Designing a miniprotein binder for the ferric uptake regulation protein

The binder covers a patch of the ferric uptake regulation protein formed by two helices and the loops near them. This surface offers exposed aromatic and aliphatic side chains, hydroxyl groups, a basic edge and a turn rich in glycine and proline.

Target sequence: MDKKQSYEQTLQTSGLRITRQRRIILDILAYTDDHPNAFEIFQRANKIDSSISLSTVYRTMKILELNGTIHRHAFNGGPSRFEQADGEHHDHLIDIDTGQIIEFQSDIIENIQKEIAHSLGYDVIHHRLELYGKKRNS

Starting binder, 73 residues: WSEIDEMAFEALIRELQRLARKLERGEFDDEEREDARAMIEDLEALMDKAEREGGSDELAEQAREVIEVFRNN

In silico complex, binder last:
């Protein structure tokens, strides 16, 4: 995937004034495979620009969330986590003991969801699925 | 309870203590109030996690103290 092209498209389509601090935070989100919380974003951003405070991160995340640039996930077991709203679909499995988030996609689940919706007279436009579980003893 | 959880706990407490001093000086605007509200929500989530997973009792007390400053104003 061309992360630079996706990042540039996000900046152009948002209508948001892109400060240096906002660009740094967007870059972190564009190049991560995890769902960082605000502090994890702050650690990474502060290494690039030491003038970035934790308050700046919270303010920036709020602006980006309100304009649809990022998604906030309010999972049980810890602070909110964030990901870039780049359109790739995936579902989440949350470890209730650690808060670890595992991304997955299953065509079987999507087909079942479509069948259920169709039986109720609806077409699925989009869905979110979150599984909460404990790691199995092996 | 991870090292990152502990560091996040400390960082939120410090930043909210800084904002609390601004609040006491009357230098606290609506944007800072909204920032503090969001930080308090995450701090409360970390306090709940600390209780479940054995986080620092000392930091939990500091967290309660700083939150009280914002509740009284």
């Amino acid at each position: 995937m061309d992360k630079k092209q996706s990042y540039e498209q996000t900046l152009q389509t948002s209508g948001l004034r892109i400060t240096r601090q906002r660009r740094i935070i967007l870059d972190i989100l564009a190049y991560t495979d995890d769902h960082p919380n605000a502090f994890e974003i702050f650690q990474r951003a502060n290494k690039i620009d030491s003038s970035i405070s934790l308050s700046t991160v919270y303010r920036t995340m709020k602006i980006l969330e309100l304009n649809g640039t990022i998604h906030r996930h309010a999972f049980n077991g810890g602070p909110s986590r964030f990901e870039q709203a780049d359109g790739e679909h995936h579902d989440h499995l949350i470890d209730i003991d650690t808060g670890q988030i595992i991304e997955f996609q299953s065509d079987i689940i999507e087909n079942i969801q479509k069948e259920i919706a169709h039986s109720l007279g609806y077409d699925v436009i989009h869905h979110r699925l979150e599984l909460y579980g404990k790691k199995r003893n092996s | 309870w991870s090292e990152i959880d502990e560091m996040a706990f400390e960082a939120l407490i410090r930043e909210l203590q800084r904002l609390a001093r601004k609040l006491e000086r009357g230098e606290f605007d609506d944007e800072e109030r909204e920032d503090a509200r969001a930080m308090i929500e995450d701090l409360e989530a970390l306090m709940d996690k600390a209780e479940r997973e054995g986080g620092s009792d000392e930091l939990a007390e500091q967290a309660r103290e700083v939150i009280e400053v914002f509740r009284n104003n």

At the start, the binder's first helix lies across target Phe39, Leu54 and Ser55. Its second helix runs from target Arg59 and Lys62, past Tyr58, to the loop containing Gly78, Pro79 and Ser80. All substitutions are in the binder, and each design is built from, and compared with, the best design so far. Every structure and every change in binding described here comes from calculation, and none has been measured.

Design 1. A8F increases predicted affinity. In the binder's first helix, Ala8 touches only target Phe39, whereas Phe8 keeps that contact and also reaches target Asn37 and Pro79. Aromatic rings sit well against both phenylalanine and proline, so the gain probably comes from filling the space between a target helix and the loop with nonpolar surface. Binder Glu15 loses its hydrogen bond to the backbone of target Ser55, but the balance is still favorable. A8F is carried forward, and this becomes the best design so far.

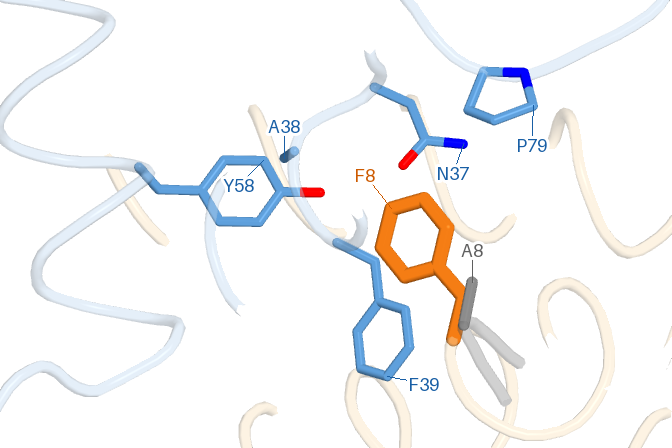
A8F is shown with target Asn37, Phe39, Tyr58 and Pro79, with the old side chain in gray, the new one in orange and target residues in blue. In every panel, a dashed line is a polar contact in that particular model; some don't hold up in repeat predictions, and the text doesn't count them.

Design 2. D42Q is predicted to be very harmful. Binder Asp42, in the second helix, lies against target Tyr58 and Pro79 and forms hydrogen bonds with Tyr58 and the backbone of Ser80. With glutamine, the calculation finds no reliable bound arrangement, so no new contacts can be described. Glutamine can form hydrogen bonds too, but it is longer and uncharged, which suggests that the site depends on the reach or charge of a short carboxylate. Asp42 stays.

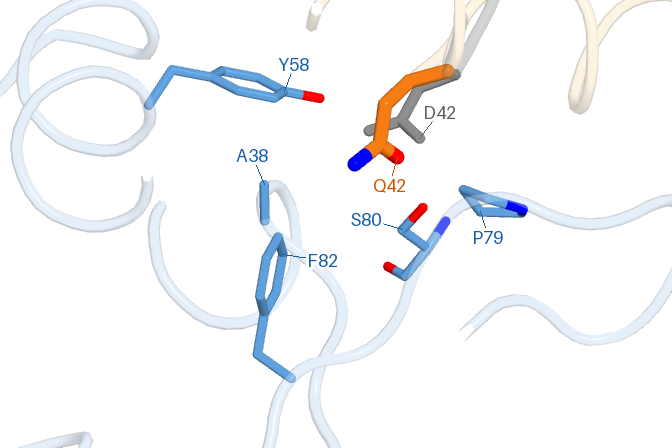
Binder substitution D42Q is shown with target Tyr58, Pro79, Ser80 and Phe82.

Design 3. F8M+A45L is strongly disfavored by the calculation. Binder Met8 touches the same target residues as Phe8, namely Asn37, Phe39 and Pro79, and Leu45 in the second helix meets target Gly78 just as Ala45 does. The contacts therefore do not explain the loss. A flexible methionine may fill the space less well than a flat ring, or a branched leucine may sit awkwardly against the loop, but the two effects cannot be separated. Neither substitution is kept.

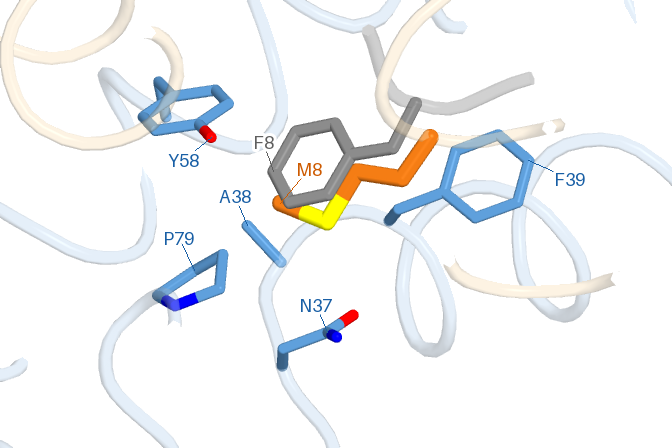
F8M appears beside target Asn37, Phe39, Tyr58 and Pro79.

Design 4. With I4H+M39A, predicted affinity is essentially unchanged. Near the start of the first helix, binder His4 retains the contact that Ile4 makes with target Phe39 and adds target Glu40. In the second helix, shortening binder Met39 to alanine gives up target Ser55 while keeping Tyr58. Binder Glu15 also regains its hydrogen bond to the Ser55 backbone. Either these changes matter little or they offset each other, and the pair is not adopted.

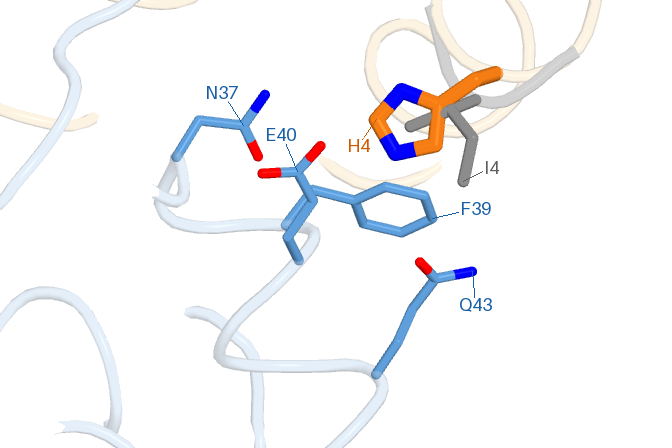
I4H is drawn among target Asn37, Phe39, Glu40 and Gln43.

Design 5. I4H+A38S is predicted to be harmless, though it brings no advantage. Binder His4 again touches target Phe39 and Glu40, and the bond from binder Glu15 to the target Ser55 backbone returns. In the second helix, binder Ser38 rests against target Tyr58 as Ala38 does. Serine is only a little larger than alanine, which may be why it fits, and its hydroxyl finds no hydrogen bond with the target. Design 1 remains the best design so far.

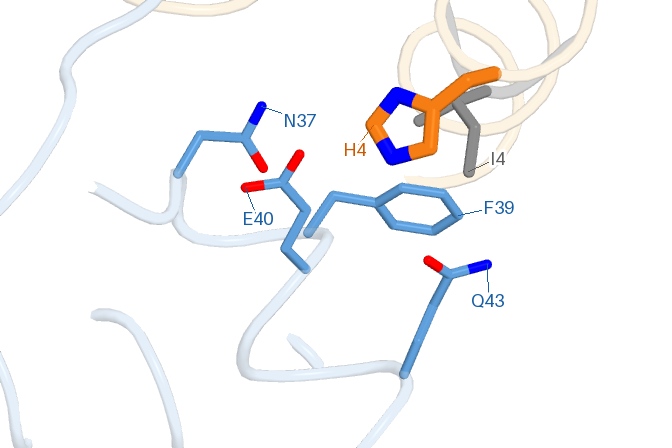
The view centers on I4H, with target Phe39, Glu40 and Gln43 nearby.

Design 6. I4H alone performs about as well in silico as the best design so far. Where binder Ile4 touches only target Phe39, histidine also meets Glu40 and forms a hydrogen bond with Gln43. Binder Glu15 once more bonds to the target Ser55 backbone. A polar ring suits this mixed surface, but hydrogen bonds at an exposed edge compete with water and may yield little net benefit. The result also suggests that M39A and A38S are each close to neutral in the two preceding designs. I4H is not adopted here.

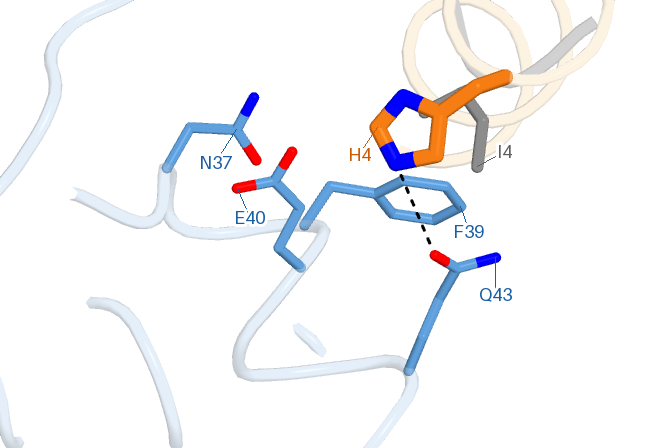
I4H is shown against target Asn37, Phe39, Glu40 and Gln43.

Design 7. Predicted affinity decreases sharply with L12F+R37H. Binder Leu12, in the first helix, fits against target Leu54 and Tyr58, while binder Arg37, in the second, has no lasting contact with the target. The substituted binder cannot be placed on the target with confidence. Crowding by the larger, rigid Phe12 is a plausible cause, since that position is in the interface. However, histidine at 37 could instead weaken the binder's own helix, and neither substitution is tested alone. Both are dropped.

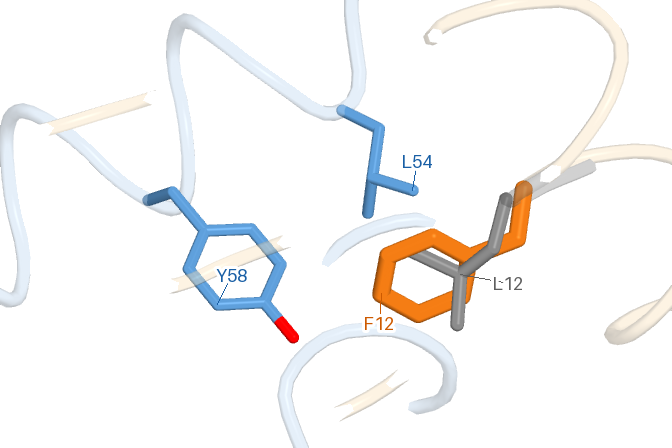
L12F is drawn next to target Leu54 and Tyr58.

Design 8. The calculation neither favors nor disfavors E15P+M39Q. Binder Glu15, in the first helix, forms a hydrogen bond with target Ser55, and Pro15 has no steady partner. Binder Gln39 keeps the contact of Met39 with target Tyr58 but loses Ser55. Elsewhere, binder Phe8 gains contact with Tyr58 and binder Asp35 gains a salt bridge to target Lys62. Meanwhile, target Arg59 loses its salt bridge with binder Glu31 and its close packing with Asp35. These shifts may balance out, although proline usually strains a helix, so its apparent tolerance deserves caution. The pair is not carried forward.

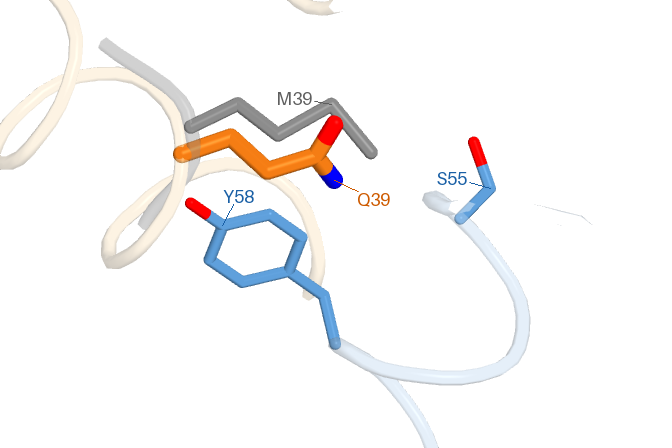
Binder substitution M39Q is shown with target Ser55 and Tyr58.

Design 9. M7A leaves predicted binding about where it is. Binder Met7, in the first helix, touches target Phe39, and alanine still does so. The long methionine side chain thus seems to add little, perhaps because binder residues 4, 8 and 11 also surround that ring. With nothing gained, Met7 stays.

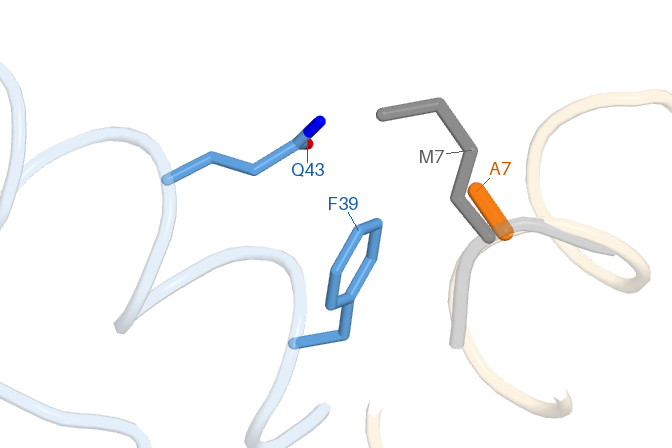
M7A appears with target Phe39 and Gln43.

Design 10. I4M is predicted to be neither helpful nor harmful. Binder Met4 keeps the contact of Ile4 with target Phe39 and extends to target Gln43. Isoleucine, histidine and methionine now give similar results here, which suggests a permissive edge position where touching more of the target does not by itself improve the design. The substitution is set aside.

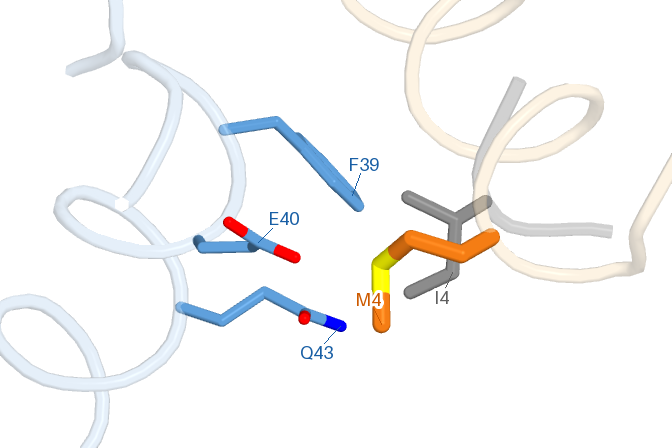
I4M is drawn beside target Phe39, Glu40 and Gln43.

Design 11. F8M+L46F underperforms in silico by a wide margin. In the best design so far, binder Phe8 and the second-helix residue Leu46 both touch target Pro79, and Phe8 also covers Asn37 and Phe39. After the substitutions, no dependable complex emerges. Both designs containing F8M fare very poorly, which casts suspicion on it, but each carries a second substitution beside the same target loop. A phenylalanine at 46 could also simply be too bulky there. Phe8 and Leu46 are retained.

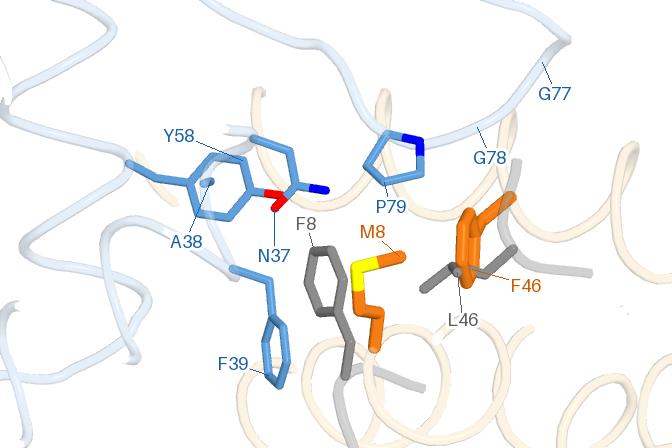
F8M+L46F is shown with target Asn37, Phe39, Tyr58, Gly78 and Pro79.

Design 12. D42I causes a large decrease in predicted affinity. Isoleucine cannot make the side-chain hydrogen bonds that binder Asp42 forms with target Tyr58 and the Ser80 backbone, and the binder's position on the target again becomes uncertain. A polar replacement and a nonpolar one have now each fared badly on their own. The likely requirement is a compact, negatively charged acceptor positioned to meet both target groups, so Asp42 is kept.

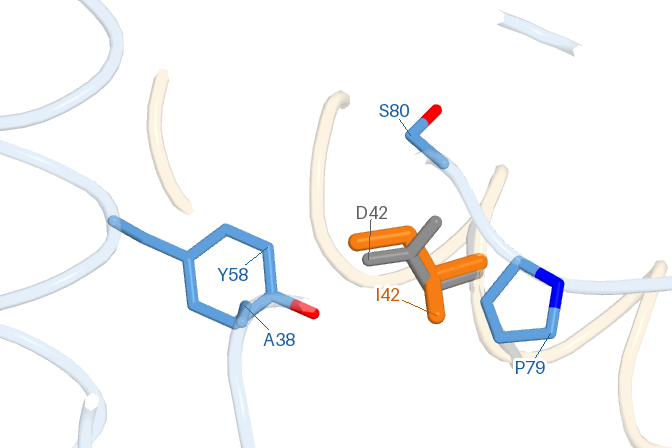
D42I, laid onto the earlier design's pose, is shown with target Tyr58, Pro79 and Ser80.

Design 13. A11I+K49T is disfavored by the calculation. Binder Ala11, in the first helix, touches target Phe39, and Ile11 additionally reaches target Phe42 and Leu54. In the second helix, binder residue 49 only grazes target Gly77, whether it is lysine or threonine. The extra nonpolar contact would ordinarily look useful, so the contacts do not account for the result. Isoleucine may crowd the site, or two beta-branched residues may make the binder's helices less stable, but neither substitution can be singled out. Both are discarded.

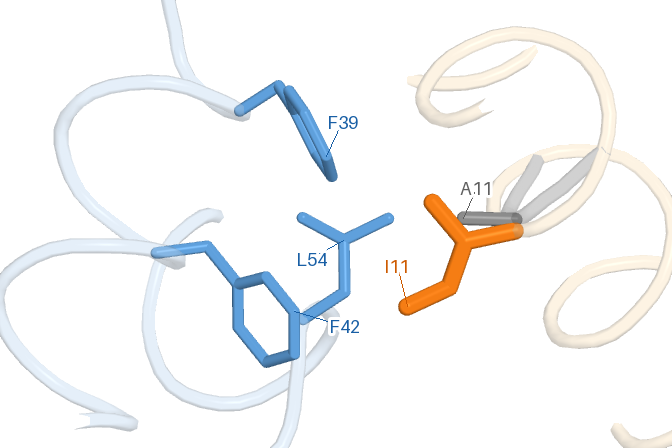
A11I is drawn among target Phe39, Phe42 and Leu54.

Design 14. For E15N, predicted affinity holds roughly steady. Binder Asn15 gives up the hydrogen bond that Glu15 makes with target Ser55 and rests against target Leu54 instead. Binder Arg18, about one helical turn along, now forms a hydrogen bond with Ser55 and may compensate. Together with design 8, this suggests that the bond from Glu15 is dispensable. Design 1 is still the best design so far.

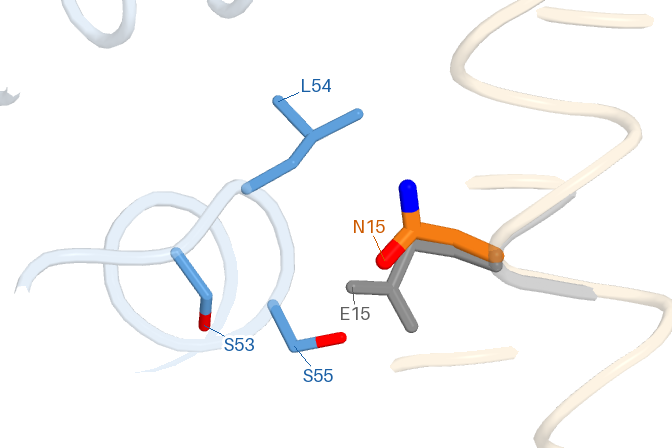
E15N appears next to target Ser53, Leu54 and Ser55.

Design 15. W1S+I4H outperforms the best design so far in silico. Binder residue 1, at the amino terminus, has no persistent target contact as either tryptophan or serine. Binder His4 keeps the contact of Ile4 with target Phe39, adds Glu40 and forms a hydrogen bond with Gln43. Binder Arg18 gains a hydrogen bond to target Ser55, while binder Glu41 loses a salt bridge with target Arg72. Since I4H alone is neutral in design 6, W1S appears to contribute, by itself or in concert with His4. The contacts do not show how, although a small polar residue may suit the start of the helix better than tryptophan. Both substitutions are carried forward in the new best design so far.

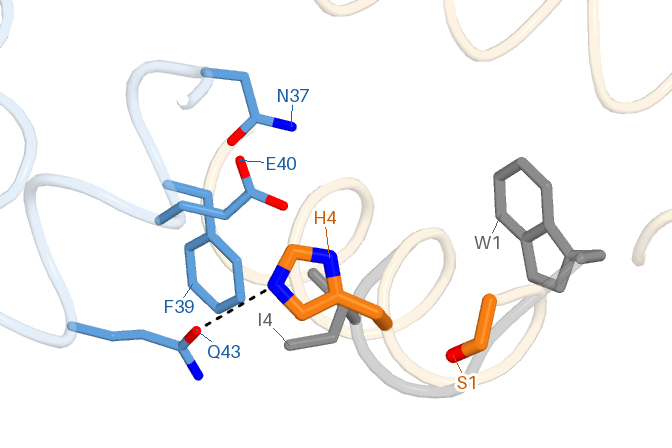
W1S+I4H is shown with target Asn37, Phe39, Glu40 and Gln43.

Design 16. A45K is predicted to be harmless but no improvement. Binder Lys45 keeps the contact of Ala45 with target Gly78 and adds a hydrogen bond to the backbone of target Phe75. Binder Glu15 also regains its bond to the target Ser55 backbone. The cost of ordering a flexible lysine and drawing it away from water may cancel these gains. Position 45 evidently has room for a long side chain, so length alone is unlikely to explain design 3. A45K is not kept.

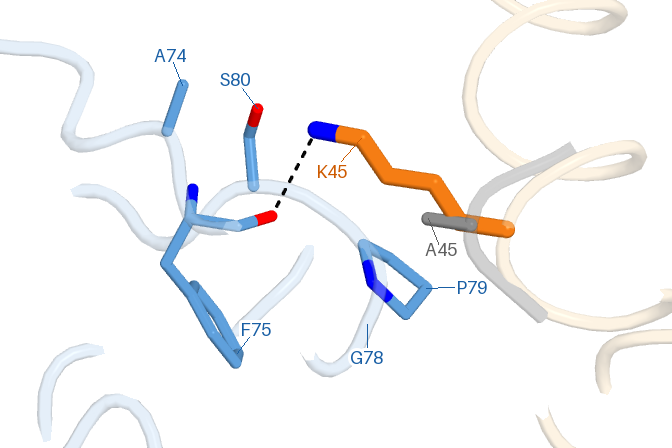
A45K is drawn with target Phe75, Gly78, Pro79 and Ser80.

The best design overall is design 15, which carries W1S+I4H+A8F. Its predicted binding is far better than that of the starting design, and its interface is modelled with confidence.

Final binder sequence: SSEHDEMFFEALIRELQRLARKLERGEFDDEEREDARAMIEDLEALMDKAEREGGSDELAEQAREVIEVFRNN

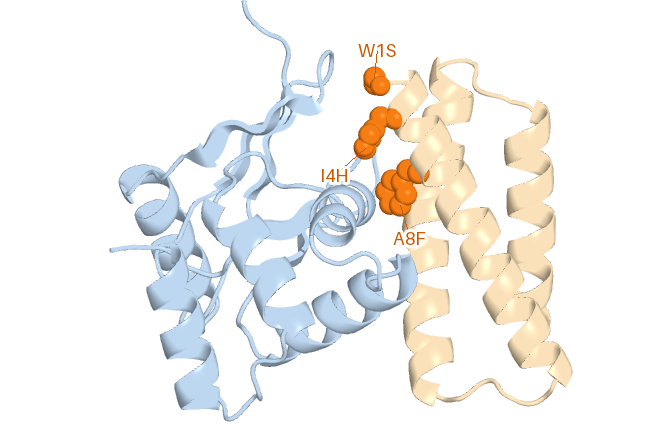
The whole final complex is shown with the target in pale blue, the binder in pale orange and the side chains that differ from the start as orange spheres.

The predictions favor a binder with an aromatic ring at position 8, spanning target Asn37, Phe39 and Pro79, and an aspartate at 42, bonded to target Tyr58 and the Ser80 backbone. Around these, the best design keeps binder Leu12 against target Leu54 and Tyr58, Leu46 against Pro79, and a small Ala11 against Phe39. The evidence for these three is weaker, because each is changed only as part of a pair. Binder Glu31 and Asp35 supply negative charge opposite target Arg59, though neither is tested directly.

The calculations allow more freedom at binder positions 4, 7, 15, 38, 39 and 45, where added contacts alone bring no clear benefit, and they favor Ser1 together with His4. They argue most firmly against replacing Asp42 with glutamine or isoleucine. More tentatively, they discourage methionine at 8, phenylalanine at 12 or 46, isoleucine at 11 and leucine at 45.